Tuning a minibinder against a Rhodococcus DRTGG domain-containing protein

The target sequence, which may be one domain of the full protein: MTISAEVNCVETASRTRRVLFVGRPGAGTELTRWVALRQWASDRGIESITECEGDVVCAIATEDVLDGLCSPSDAMAMQLARARGVPCVGVRDAHVLQDAI

The starting binder, 64 residues long: SELERLIKIGEELLEILEQILQTEEEQEEVETMKNQFSFLAREGDIELMIKFIKYMIEIIKENQ

Backbone model:
Amino acid sequence: MTISAEVNCVETASRTRRVLFVGRPGAGTELTRWVALRQWASDRGIESITECEGDVVCAIATEDVLDGLCSPSDAMAMQLARARGVPCVGVRDAHVLQDAI
Amino acid sequence: SELERLIKIGEELLEILEQILQTEEEQEEVETMKNQFSFLAREGDIELMIKFIKYMIEIIKENQ
């Protein structure tokens, strides 16, 4: 039983879907939508990450990141996501992806 | 700790918001904000907690 539980934990972690969050949300609507997306992921066992590692199913980026107004680390995360074929959407459009994943 | 101080500040601001935002729609928004701040506190996300606190302060200023 303990071995089985540990194996299931490893399998769950290996198969844990991840959502990459890129950027720093602006105040107001972008912030509240960002937090709602973080809650949505948490409620479904989807890990929220800031570096593109593991099984990343999508990337959610702030408006500034989509406009290219971002830190070097944000740009690197986006480049890696793009190289891995990870779909990327803005915070405002992420609701559409919630239905697909 | 910084986390405990931010929690206290956020809870005080949420009480103020609950008192000044009185329509049914506004009360629903306050409840949503309570849930979101509580989530950030459980995550220990100091940076977003500070940003959320600043957001609540702006709402209070706009409604006084």

The site combines a helical stretch of the target (L31, T32, W34, V35, A36, R38, Q39, S42) with loop residues R24, P25, A27 and G28. The binder's second helix lies against the helical stretch, while its third reaches L31 and the loop. All structures and outcomes here come from computer predictions of the complex, and none has been measured. Substitutions always refer to the binder.

What happens when the first round makes L40G and F52G? The variant is expected to be a much weaker binder. L40 rested on the target's V35 and F52 on its L31, and now no reliable pose emerges. Glycine removes both hydrophobic side chains and tends to loosen helices, so either substitution could be responsible.

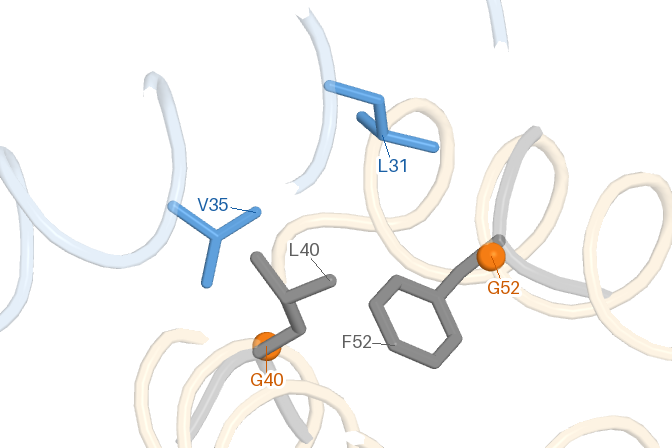
L40G and F52G overlaid on the earlier pose by target L31 and V35, with old side chains gray, new ones orange and target residues blue. The close-ups each come from a single predicted structure, whose polar contacts are dashed; some don't hold up in repeat predictions, and the text doesn't count them.

How do L40F and E43D fare? Predicted binding is far weaker, again without a dependable pose. Phenylalanine may crowd the target's V35, where leucine fitted, and aspartate may be too short to keep the salt bridge from E43 to the target's R38.

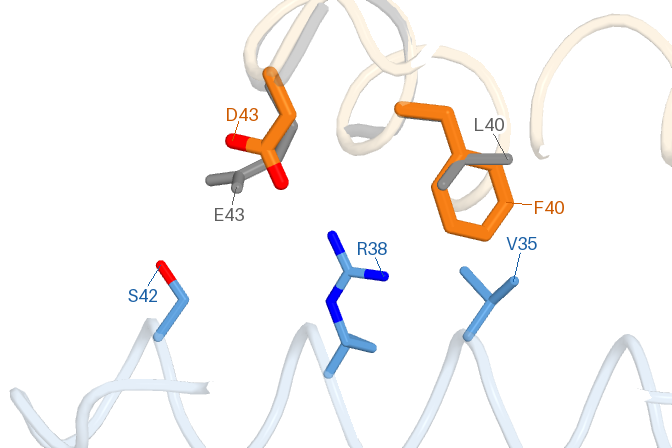
L40F and E43D overlaid on the earlier pose near target V35, R38 and S42.

What if E43D comes with K51P? A weaker binder is expected, and its placement is uncertain. K51 touched the target's L31 and hydrogen-bonded to the backbone of its P25. Proline cannot make that bond and may kink the third helix, though its effect cannot be separated from that of E43D.

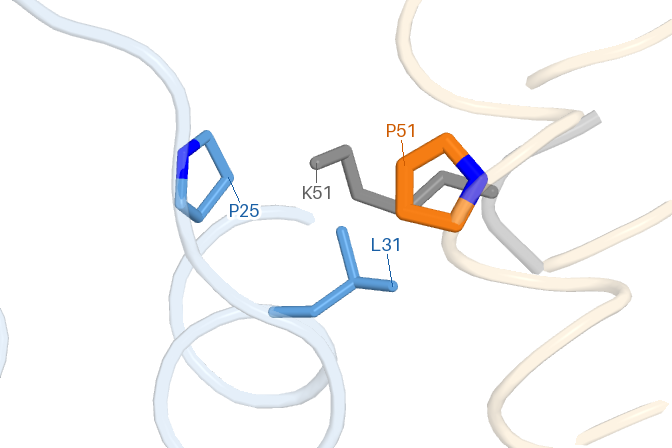
K51P beside target P25 and L31.

And K51M alone? This is expected to be a stronger binder, and it becomes the best design so far. Methionine gives up the hydrogen bond but lies against the target's R24, P25 and L31. The binder's L48 also gains contact with target W34, and its Y55 with target L31. An uncharged chain probably suits this partly greasy patch better than a positive charge next to arginine.

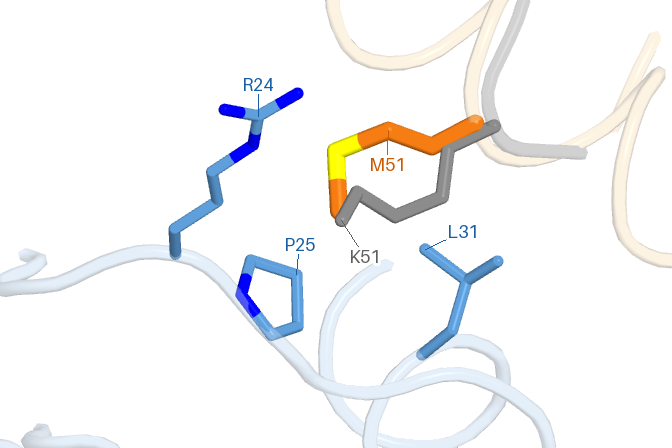
K51M beside target R24, P25 and L31.

With M51 in place, what does N35K do? The design is expected to bind more weakly. Asparagine and lysine alike only graze the target's Q39, so the contacts do not explain the loss.

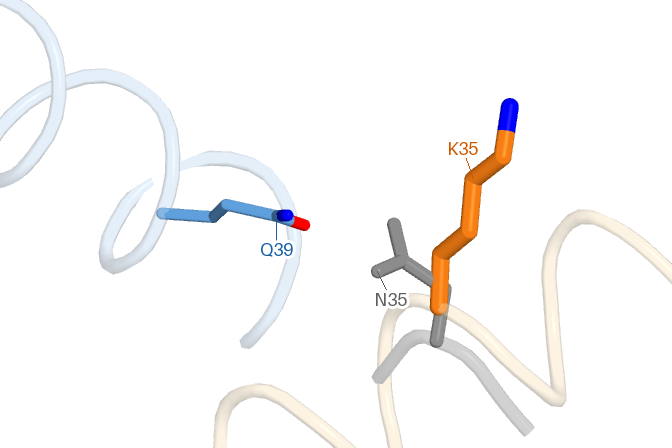
N35K near target Q39.

What comes of Q22T, Q36L and Y55D together? The result is expected to be a much stronger binder, and all three carry forward. Q36 touched the target's V35 and hydrogen-bonded to the backbone of T32; leucine instead nestles against target T32, V35 and A36, a largely nonpolar surface that plausibly suits it. Y55 covered the target's G28, L31 and T32, whereas the smaller aspartate touches A27 and hydrogen-bonds to the G28 backbone.

Position 22, in a binder loop, has no lasting target contact before or after. Elsewhere, the binder's N35 gains a hydrogen bond to target Q39, and its E43 loses the salt bridge to R38. No substitution can be credited individually.

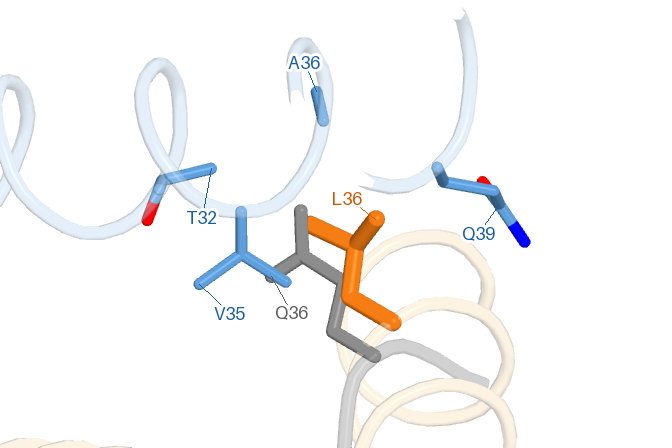
Q36L among target T32, V35, A36 and Q39.

On this new background, how does M51I compare? It is expected to be a far weaker binder. Isoleucine keeps the target's R24 and L31 but misses P25. It branches right beside the backbone and may fit this spot less easily than flexible methionine.

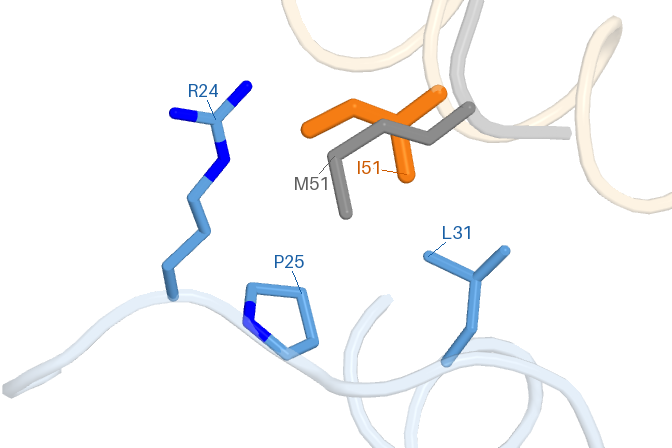
M51I beside target R24, P25 and L31.

What about E43R, M51I and D55R in one round? Predicted binding drops sharply, and the binder finds no convincing pose. M51I is already costly alone. The arginines may add to that, one placing positive charge near the target's R38 and the other replacing the aspartate that bonded to the target's G28 backbone.

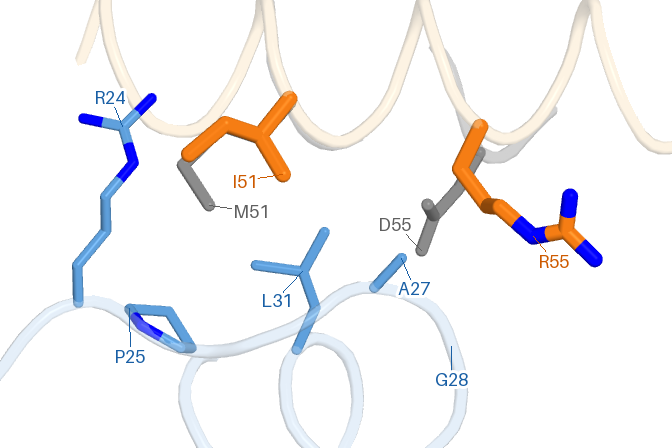
D55R and M51I overlaid on the earlier pose by target R24, P25, A27, G28 and L31.

Where do F39W and E47F lead? A much weaker binder is expected. Tryptophan keeps phenylalanine's contacts with the target's R38, Q39 and S42 and adds V35. F47 still touches the target's R24 but cannot form the salt bridge that glutamate made. Losing that charge pair is a plausible cause, although the larger ring at 39 may also contribute.

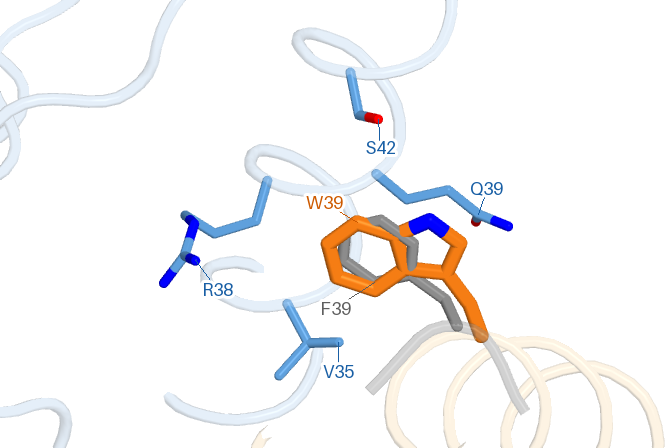
F39W against target V35, R38, Q39 and S42.

How does M51Y turn out? The variant is expected to be a weaker binder. Tyrosine hydrogen-bonds to the target's R24 and lies against R24 and L31, but leaves P25. The new bond apparently does not make up for fitting a rigid ring here.

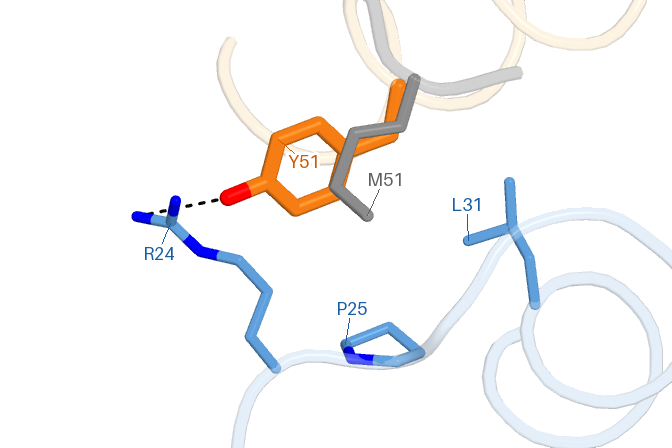
M51Y beside target R24, P25 and L31.

What is the effect of I9E with F52M? The pair is expected to give a stronger binder, and both substitutions join the best design so far. Position 9, in the first helix, stays out of steady contact with the target. F52 had come to touch the target's L31 and V35, while methionine touches only L31. The contacts do not account for the gain, which could come from either change.

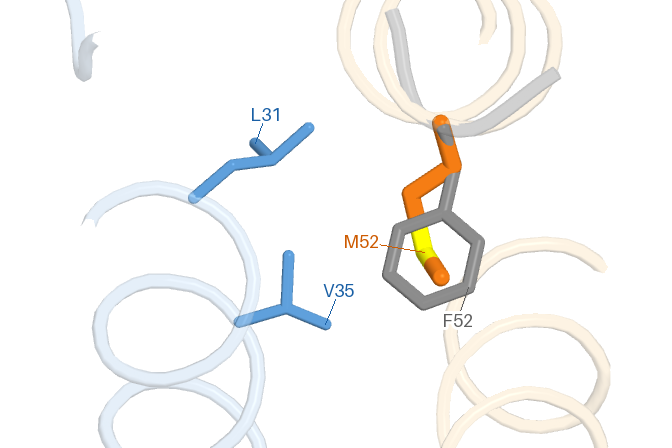
F52M near target L31 and V35.

What does M51Q do to that design? It is expected to bind about equally well, so methionine stays. Glutamine keeps the target's L31 but lets go of R24 and P25. Losing P25 is therefore unlikely to be the whole explanation for isoleucine and tyrosine. What glutamine shares with methionine is a slender, flexible, uncharged side chain, which may matter more.

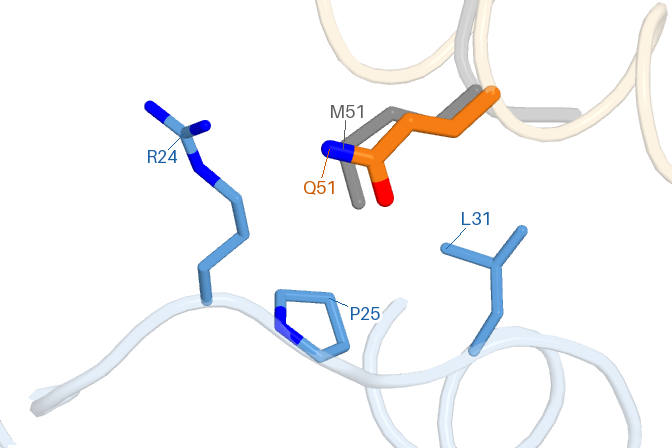
M51Q with target R24, P25 and L31.

How about L36W and E47W? This combination is expected to be a much weaker binder. W36 keeps leucine's contacts with the target's T32, V35 and A36 and hydrogen-bonds to Q39, while the binder's N35 loses its own bond to that residue. W47 trades the salt bridge for packing against the target's R24 and P25, and the binder's M51 loses touch with both. The large rings seem to displace their neighbors as well as removing a charge pair.

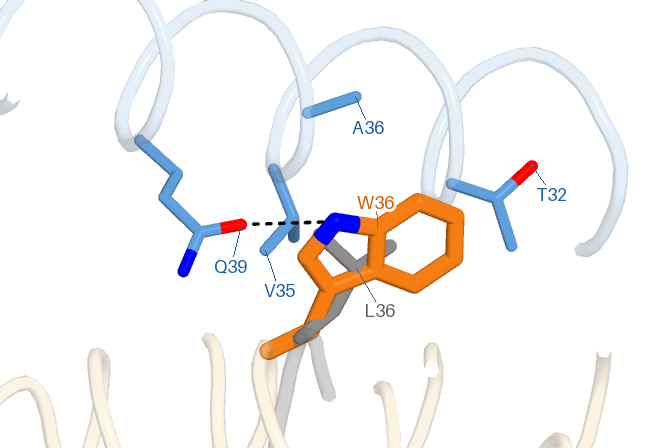
L36W among target T32, V35, A36 and Q39.

What follows from F39V, E47R and M51I? Far weaker binding is predicted, with no trustworthy pose. Valine has less reach than the ring that lay across the target's R38, Q39 and S42, and arginine at 47 would face the like charge of target R24. With M51I also present, neither effect is isolated.

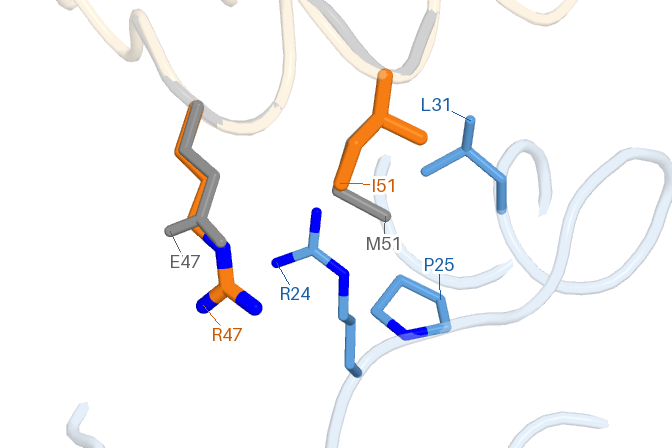
M51I and E47R overlaid on the earlier pose by target R24, P25 and L31.

How does E43A fare by itself? It is expected to be a much weaker binder. By now E43 only brushes the target's R38 and S42; alanine makes no lasting contact, and the binder shifts position. Such faint contacts do not explain so large a loss, though the negative charge may help orient the binder near R38.

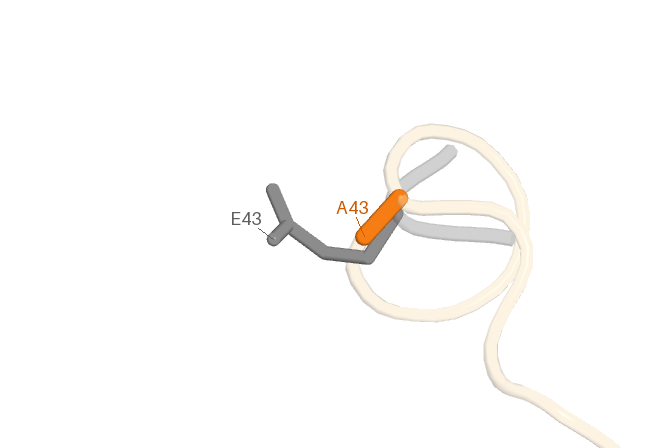
E43A with the old binder laid onto the new pose, and no target residue close enough to draw.

What do F39N and M52L produce? The prediction is a far weaker binder with an unresolved pose. Small, polar asparagine probably cannot replace the ring's packing on the target's R38, Q39 and S42. Leucine remains hydrophobic but may meet the target's L31 differently from methionine.

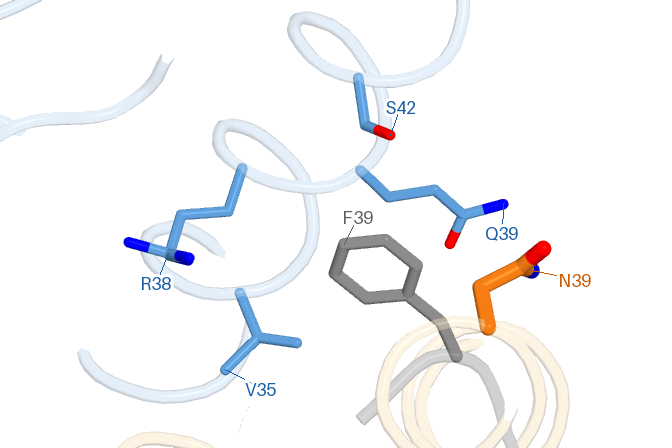
F39N near target V35, R38, Q39 and S42.

And L36I with F39H? Expected binding is again much weaker, and the complex has no well-defined arrangement. Isoleucine changes the shape presented to the target's T32, V35 and A36, and histidine offers R38, Q39 and S42 a smaller, more polar ring. Either could be the cause.

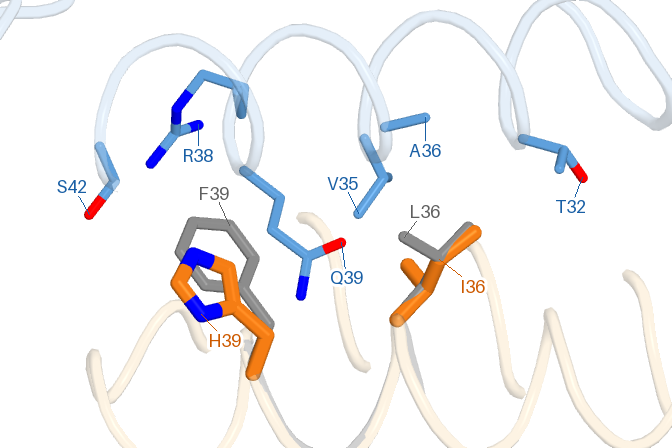
L36I and F39H overlaid on the earlier pose by target T32, V35, A36, R38, Q39 and S42.

The best design overall carries I9E, Q22T, Q36L, K51M, F52M and Y55D. It is expected to be a much stronger binder than the start, and its interface is predicted with confidence.

Its sequence: SELERLIKEGEELLEILEQILTTEEEQEEVETMKNLFSFLAREGDIELMIMMIKDMIEIIKENQ

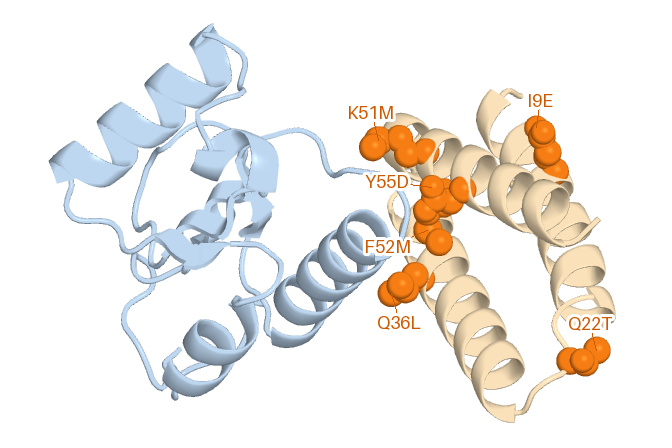
The final complex, with the target pale blue, the binder pale orange and side chains that differ from the start as orange spheres.

What, then, does this target want? The predictions favor a hydrophobic center, with binder L36 and L40 around the target's V35, L48 on W34, M52 on L31, and F39 across R38, Q39 and S42. At binder position 51 they favor a slender, uncharged side chain, methionine or glutamine. Around that center they favor acidic and polar partners: binder D45 and E47 for the target's R38 and R24, D55 for the G28 backbone, and N35 for Q39. E43 is worth keeping despite its faint contact.

The predictions argue most directly against isoleucine or tyrosine at binder position 51, lysine at 35 and alanine at 43, each tested alone. Replacing F39 or L40, putting glycine or proline in the interface helices, and exchanging acidic residues for arginines or bulky rings also look unfavorable, though that evidence comes only from combined substitutions.